Scientist: The target is the bacterial Death on curing protein: MKRILGQQIIEIHRRLINQTGGMEGVRDSNMLDSAVMSPFQTFGGADLYPNLHAKAAQMGYQLINNHPFFDGNKRTGIHIMFLFLLINDEKIIATNKEKIELGLSIAEGKINPQEIILWLDAHAKKIR

The starting design is a 64-residue minibinder: MSERLSPNELSLEELLERSGIDSEYERHQRAKDEMVARSATEEERRRVEDFMDRSYRARMRAIR

Folding the sequences together gives this model.
């Protein structure tokens, strides 16, 4: 499974902020490291997040809600979640309105990681 | 860029390319330059740039 490194997320965040506005910078590097690493955690020899969508959902949820950056956590979290799927051969098919509503629902605490997984299941298509 | 990537990692350049972040921004800048080049006055050029930049930022924030 292809992965995105924490340093790469910092550079992508910086690029997004520079183009769309907001304050640059990492607020909490430990929260960033957790968002990158925890989706790949195991317990008793089994993955806590057993498939691509479960890993993506956890990563996006943590980036949005744990605020590793000073600004743009929602923008970055949605973007990294979709990019993680794309580099693993799955493209999100959704309207701009649906993507915005997803990001707002996550940030407002209206949906949990399991509900994010259901959203991804409905909108992700394999590239072939 | 100083360390070799593992087989499960992509370069930052590949990630940025697949993300489309720079391509979307470059298309916006090119469209803006074309509209500015068609403008007759400096006042008109300024107004076109302001409108297109505000519209782009609003769209990008709405997508993300």
């Amino acid at each position: 499974m292809k992965r995105i490194l924490g340093q790469q997320i910092i550079e992508i965040h910086r690029r997004l902020i520079n183009q769309t506005g907001g304050m640059e910078g990492v607020r909490d590097s430990n929260m960033l490291d957790s968002a990158v690493m925890s989706p790949f955690q195991t317990f008793g020899g089994a993955d806590l997040y057993p498939n691509l969508h479960a890993k993506a959902a956890q990563m996006g949820y943590q980036l949005i809600n744990n605020h590793p950056f000073f600004d743009g956590n929602k923008r970055t979290g949605i973007h990294i979640m979709f990019l993680f799927l794309l580099i693993n051969d799955e493209k999100i098919i959704a309207t701009n309105k649906e993507k915005i509503e997803l990001g707002l629902s996550i940030a407002e605490g209206k949906i949990n990681p399991q509900e994010i997984i259901l959203w991804l299941d409905a909108h992700a298509k394999k590239i072939r | 860029m100083s360390e070799r990537l593992s087989p499960n990692e992509l370069s930052l350049e590949e990630l940025l390319e697949r993300s489309g972040i720079d391509s979307e921004y470059e298309r916006h800048q090119r469209a803006k330059d074309e509209m500015v080049a068609r403008s007759a006055t400096e006042e008109e050029r300024r107004r076109v740039e302001d409108f297109m930049d505000r519209s782009y930022r609003a769209r990008m924030r709405a997508i993300r």

How does it sit?

Colleague: Every structure and binding effect here comes from computation, not experiment. The binder's opening loop pairs backbones with target Arg3, and its first helix rests on target Ile4, Gln8, Leu83 and Ile87. The second helix meets target Arg15, Leu16 and Gln19, while the third helix and tail reach target Thr20, Arg75 and Ile100. We compare each mutant with the parent, the best design so far.

Scientist: What does arginine 64 to tryptophan do to binding?

Colleague: Improvement, as predicted. At the binder's tail, arginine lies against target Arg75, another positive residue. Tryptophan keeps that contact and adds target Ile78, His79 and Phe82. Covering this largely nonpolar patch and removing a like charge may both contribute. This mutant becomes the parent.

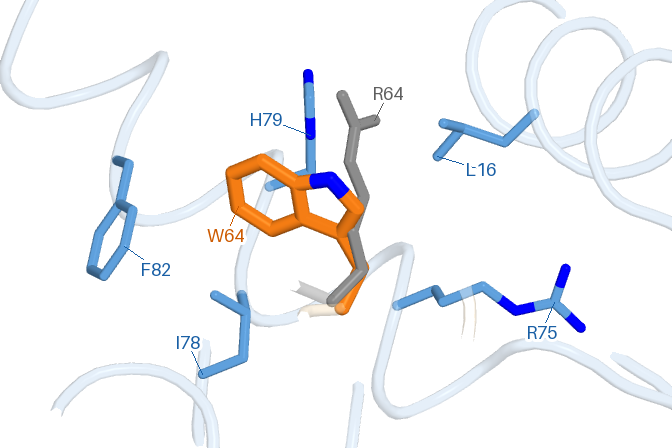
Arginine 64 (gray) to tryptophan (orange), with target Leu16, Arg75, Ile78, His79 and Phe82 in blue. In every panel, a dashed line is a polar contact in that particular model; the discussion ignores those that don't recur across predictions.

Scientist: Does aspartate 22 to asparagine give better affinity than the parent has?

Colleague: No, poorer predicted affinity. From the second helix, aspartate forms a salt bridge with target Arg15 and a hydrogen bond with target Gln19. Asparagine, similar in size but neutral, only grazes them, suggesting that the charge matters. The aspartate stays.

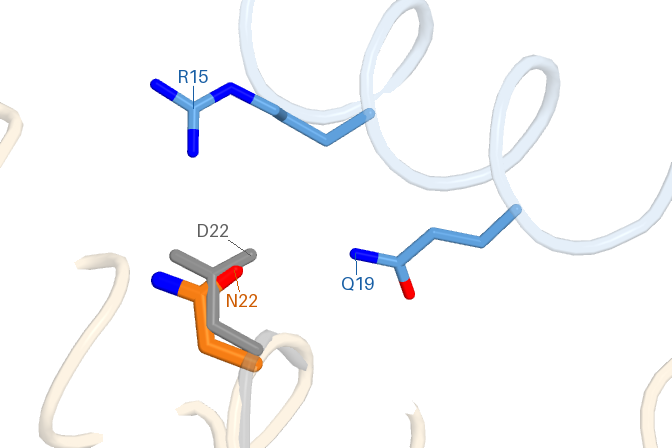
Aspartate 22 to asparagine, beside target Arg15 and Gln19.

Scientist: Would leucine 15 to alanine help or hurt the interaction?

Colleague: Hurt, by the prediction. This first-helix leucine nestles among target Ile4, Gln8, Leu83 and Ile87. Alanine just brushes target Gln8, Ile12 and Leu83, and contacts elsewhere rearrange. A methyl group probably leaves this mostly hydrophobic pocket underfilled, so the leucine is kept.

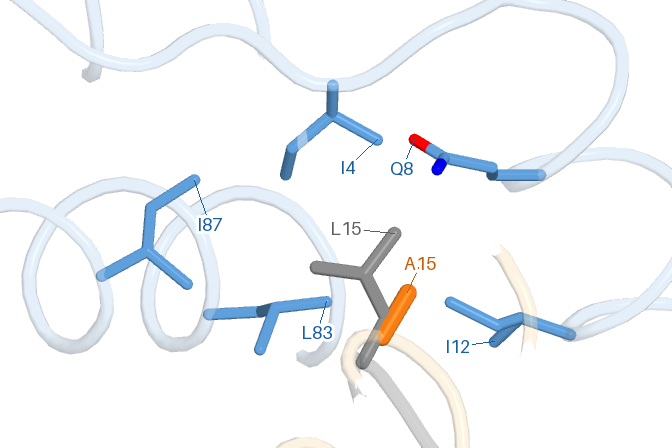
Leucine 15 to alanine, with target Ile4, Gln8, Ile12, Leu83 and Ile87.

Scientist: Would the binder bind better or worse after aspartate 22 to serine?

Colleague: Worse, in the model. The short, neutral serine loses the salt bridge to target Arg15 and the hydrogen bond to target Gln19. Binder Tyr56 picks up a hydrogen bond to that glutamine, apparently without making up for the missing charge. The parent stands.

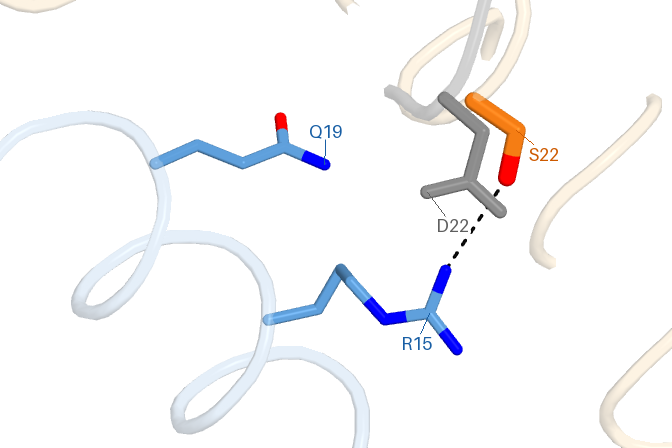
Aspartate 22 to serine, near target Arg15 and Gln19.

Scientist: What's tyrosine 25 to threonine likely to do to binding?

Colleague: It's expected to diminish it. The tyrosine, on the second helix, lies against target Gln19. Threonine hydrogen-bonds to that residue instead, as does the backbone at binder Ile21, but binder Asp22 loses its own bond there. The new polar contacts seem a poor trade for the broad ring, which stays.

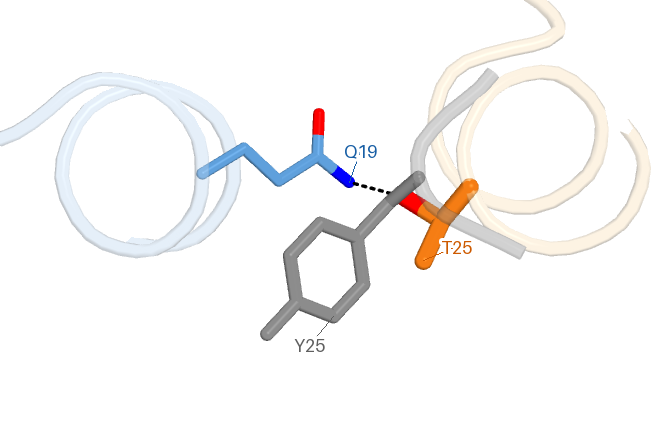
Tyrosine 25 to threonine, beside target Gln19.

Scientist: Give me a verdict on the effect of aspartate 33 to alanine.

Colleague: None, with predicted binding about the same. Neither side chain at this second-helix position makes lasting contact with the target, which probably explains the indifference. The mutation isn't carried forward.

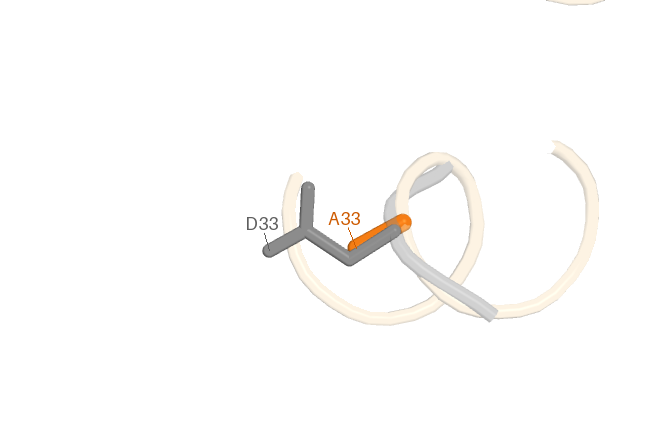
Aspartate 33 to alanine, with no target residue close enough to draw.

Scientist: Does leucine 15 to tyrosine improve on the parent's affinity?

Colleague: No, predicted affinity is far poorer, and the parent remains. This mutant has no reliable placement on the target, so I can't describe its contacts. A bulky ring with a polar tip plausibly doesn't fit the leucine's space between target Ile4, Leu83 and Ile87.

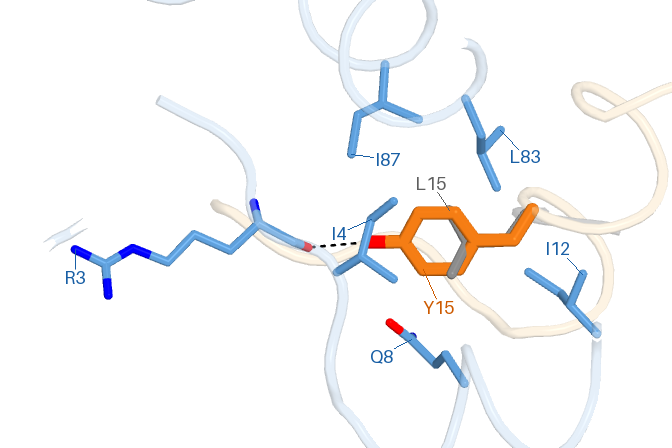
Leucine 15 to tyrosine, with target Arg3, Ile4, Gln8, Ile12, Leu83 and Ile87.

Scientist: Would leucine 12 to isoleucine help or hurt?

Colleague: Help, according to the prediction. In the first helix, leucine touches target Gln8 and Glu11. Isoleucine keeps both and also reaches the target's own Ile12, while binder Trp64 gains a backbone hydrogen bond to target Lys74. Branching nearer the backbone may suit this surface better. This is the new parent, with Trp64 retained.

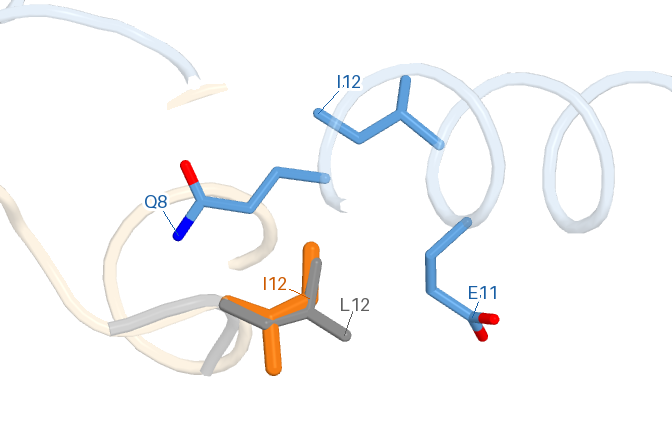
Leucine 12 to isoleucine, against target Gln8, Glu11 and Ile12.

Scientist: Is binding better or worse after isoleucine 12 to valine?

Colleague: Much worse, as modelled. One carbon smaller, valine loses target Ile12, and the binder shifts. Its opening loop gives up contacts with target Lys2, Leu5 and Ile87. Gains elsewhere, including a salt bridge from binder Glu13 to target Arg15, don't appear to compensate. Isoleucine stays, and its reach seems to matter as well as its branching.

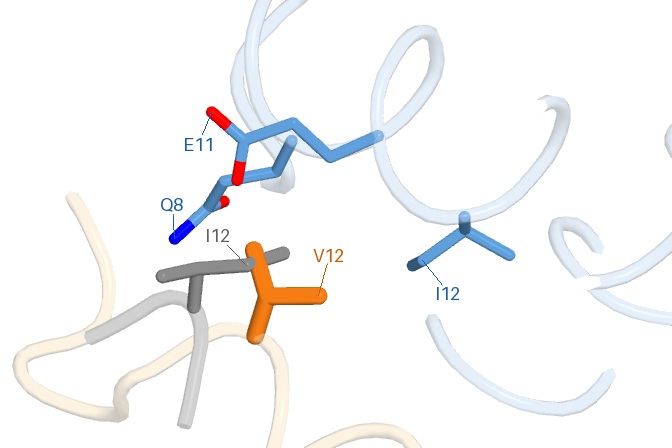
Isoleucine 12 to valine, with target Gln8, Glu11 and Ile12.

Scientist: What's tryptophan 64 to tyrosine likely to do?

Colleague: Likely enhance binding, the prediction says. Tyrosine preserves the backbone hydrogen bonds to target Lys74 and Arg75 and still lies on target Arg75, Ile78 and His79, but drops target Phe82 and Lys99. The contacts don't explain the gain, though the smaller ring might settle more easily. The parent now carries Tyr64 and Ile12.

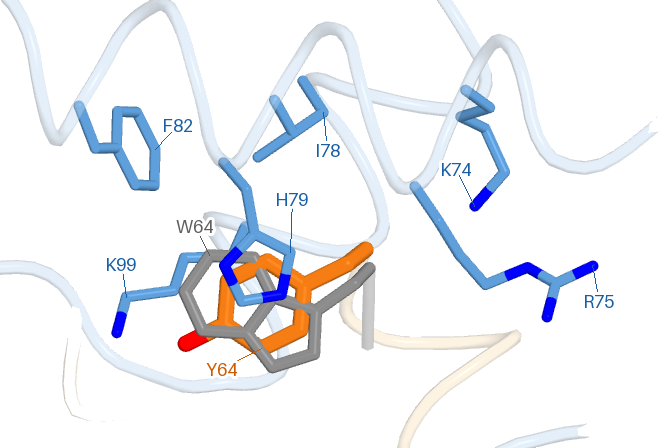
Tryptophan 64 to tyrosine, with target Lys74, Arg75, Ile78, His79, Phe82 and Lys99.

Scientist: What change in binding follows glutamate 13 to aspartate?

Colleague: None to speak of is predicted. The mutation shortens a first-helix side chain and keeps its charge, and neither version steadily engages the target. The glutamate is retained.

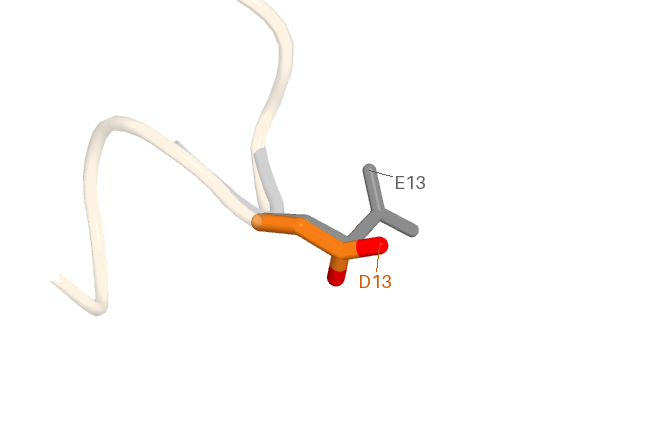
Glutamate 13 to aspartate, with no target residue near enough to show.

Scientist: Does arginine 57 to alanine give better affinity?

Colleague: No, computed affinity is about equal. Both residues touch target Thr20 from the third helix, and binder Tyr56 joins them there in the mutant. Arginine's long, charged end seems dispensable, but the parent is unchanged.

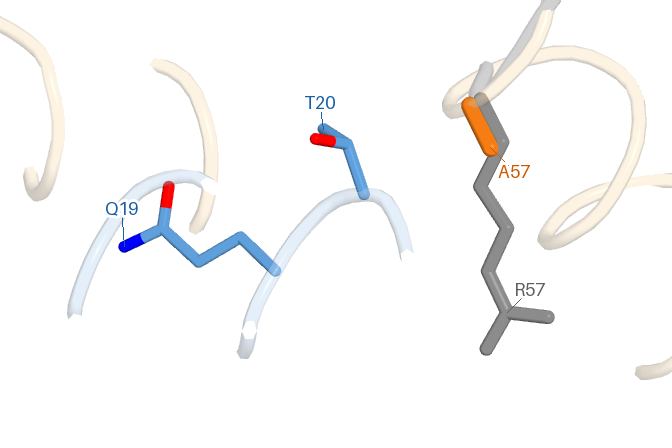
Arginine 57 to alanine, near target Gln19 and Thr20.

Scientist: Would leucine 15 to valine help or hurt the interaction?

Colleague: It's predicted to hurt. Valine touches target Gln8 and Ile12 but misses target Ile4, Leu83 and Ile87, and binder Ile12 loses its contact with target Ile12. Although binder Arg18 now reaches target Ile87, valine looks too short for the pocket. Leucine stays.

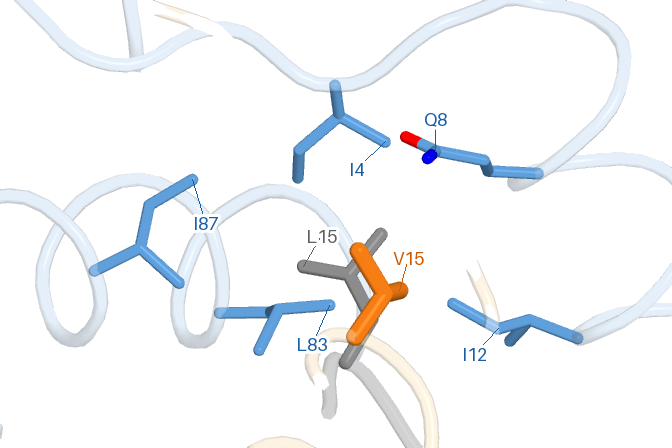
Leucine 15 to valine, with target Ile4, Gln8, Ile12, Leu83 and Ile87.

Scientist: Would it bind better or worse after leucine 15 to methionine?

Colleague: Far worse in the model, so the mutant is dropped. Methionine reaches the same target residues as leucine, though binder Ile12 again parts from target Ile12. That hardly explains so large a decline. Perhaps a flexible, unbranched chain can't reproduce leucine's fit.

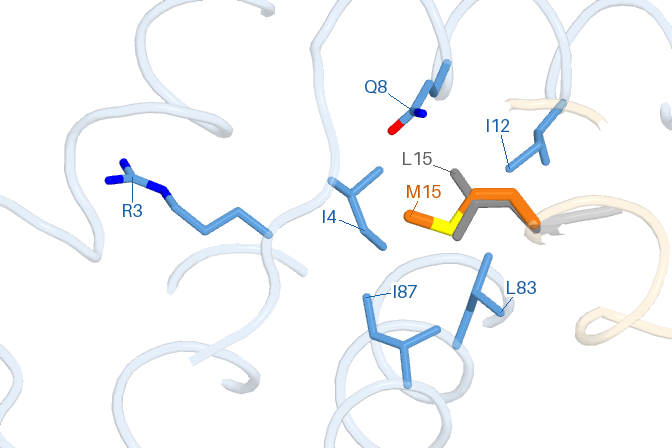
Leucine 15 to methionine, with target Arg3, Ile4, Gln8, Ile12, Leu83 and Ile87.

Scientist: What's isoleucine 21 to glutamine likely to do to binding?

Colleague: It's expected to diminish it greatly. This second-helix isoleucine sits against target Leu16 and His79, whereas glutamine offers only a hydrogen bond to the histidine. Binder Asp22 also fits less closely against target Arg15, and binder Tyr64 loses its backbone bond to target Lys74. The site appears to need nonpolar bulk, and the parent stands.

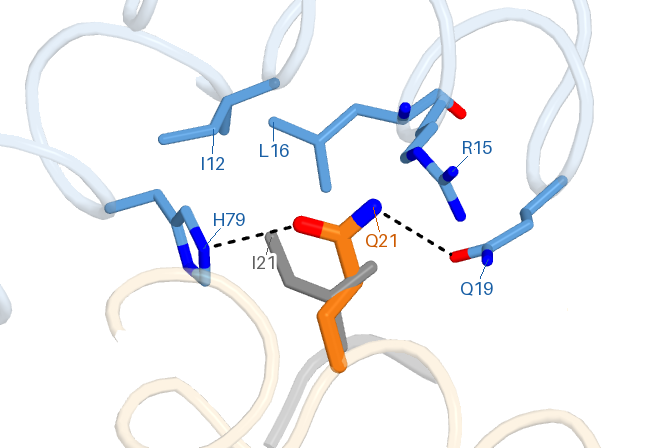
Isoleucine 21 to glutamine, with target Ile12, Arg15, Leu16, Gln19 and His79.

Scientist: Can you sum up isoleucine 63 to leucine?

Colleague: Decline, and a large one in predicted binding. Both isomers contact target Asn96, Lys99 and Ile100 from the end of the third helix. However, binder Tyr64 loses its backbone hydrogen bonds to target Lys74 and Arg75, and binder Arg61 no longer rests on target Gly21. Isoleucine stays, and I'd infer that its shape helps position the tail.

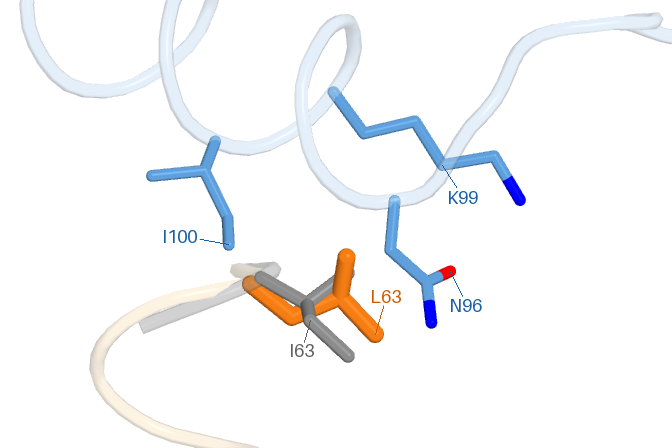
Isoleucine 63 to leucine, beside target Asn96, Lys99 and Ile100.

Scientist: Does isoleucine 21 to threonine beat the parent's affinity?

Colleague: No, modelled affinity is far poorer. Threonine keeps the branching but trades close packing with target Leu16 and His79 for a hydrogen bond to the histidine. Binder Asp22 loosens against target Arg15, and binder Tyr64 loses its backbone bonds. As with glutamine, polarity seems a poor substitute for hydrophobic contact, so isoleucine remains.

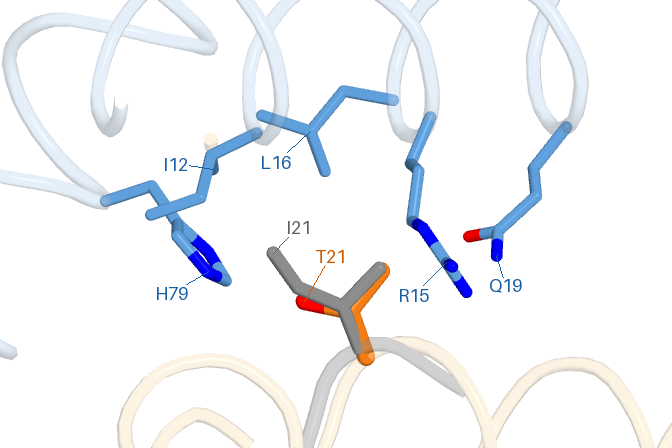
Isoleucine 21 to threonine, with target Ile12, Arg15, Leu16, Gln19 and His79.

Scientist: Would methionine 60 to serine help or hurt?

Colleague: Hurt, by the computation. Serine still touches target Thr20, but binder Arg61 stops resting on target Gly21, and binder Tyr64 loses its backbone bond to target Lys74. Methionine's bulk may steady this end of the third helix. It is kept.

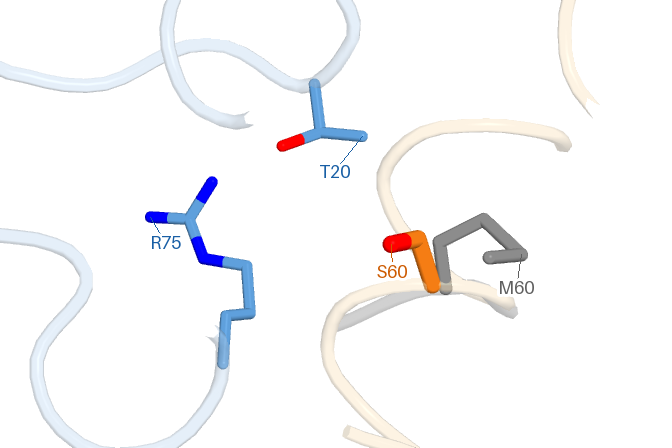
Methionine 60 to serine, near target Thr20 and Arg75.

Scientist: Would binding be better or worse after tyrosine 25 to leucine?

Colleague: Far worse, as predicted, and the parent holds. Leucine still meets target Gln19, but binder Asp22 loses its close fit with target Arg15, and binder Tyr64 leaves target Ile78, despite new contacts elsewhere. Together with threonine, this suggests that the ring supports the surrounding interface.

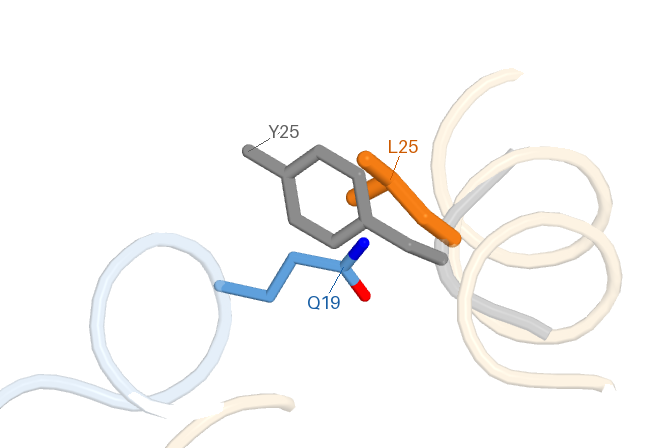
Tyrosine 25 to leucine, beside target Gln19.

Scientist: Which design is best overall?

Colleague: The one with leucine 12 to isoleucine and arginine 64 to tyrosine, the latter reached by way of tryptophan. It is predicted to bind far better than the start, with a confidently modelled interface. Its sequence is: MSERLSPNELSIEELLERSGIDSEYERHQRAKDEMVARSATEEERRRVEDFMDRSYRARMRAIY

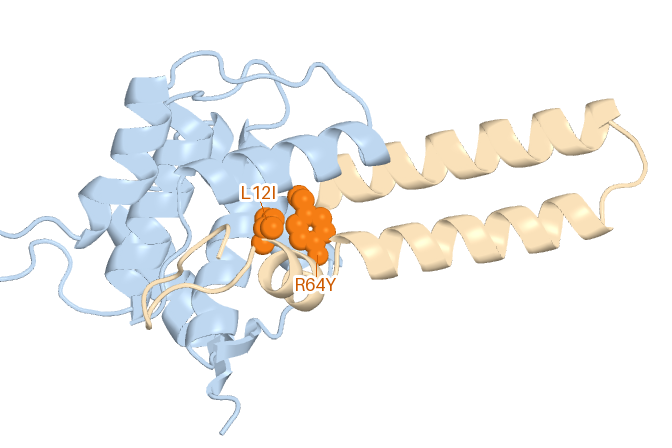
The final complex, with the target pale blue, the binder pale orange and the side chains that differ from the start as orange spheres.

Scientist: So what does this target want from a binder?

Colleague: The predictions favor precisely shaped hydrophobic side chains on the binder: isoleucine at 12 to reach target Ile12, leucine at 15 among target Ile4, Leu83 and Ile87, isoleucine at 21 against target Leu16 and His79, and isoleucine at 63 beside target Ile100. They also favor aspartate at 22 to pair with target Arg15, tyrosine at 25 over target Gln19, and methionine over serine at 60. At 64 they prefer an aromatic ring to a positive charge beside target Arg75, with tyrosine ahead of tryptophan.

They argue against shrinking or enlarging binder residue 15, shortening 12, making 21 polar, neutralizing 22 or removing the ring at 25. Binder positions 13, 33 and 57 tolerate the mutations tried. At the closely fitted positions, even a conservative swap can keep its own contacts while disturbing others, so look at the whole interface, especially the tail's backbone hydrogen bonds.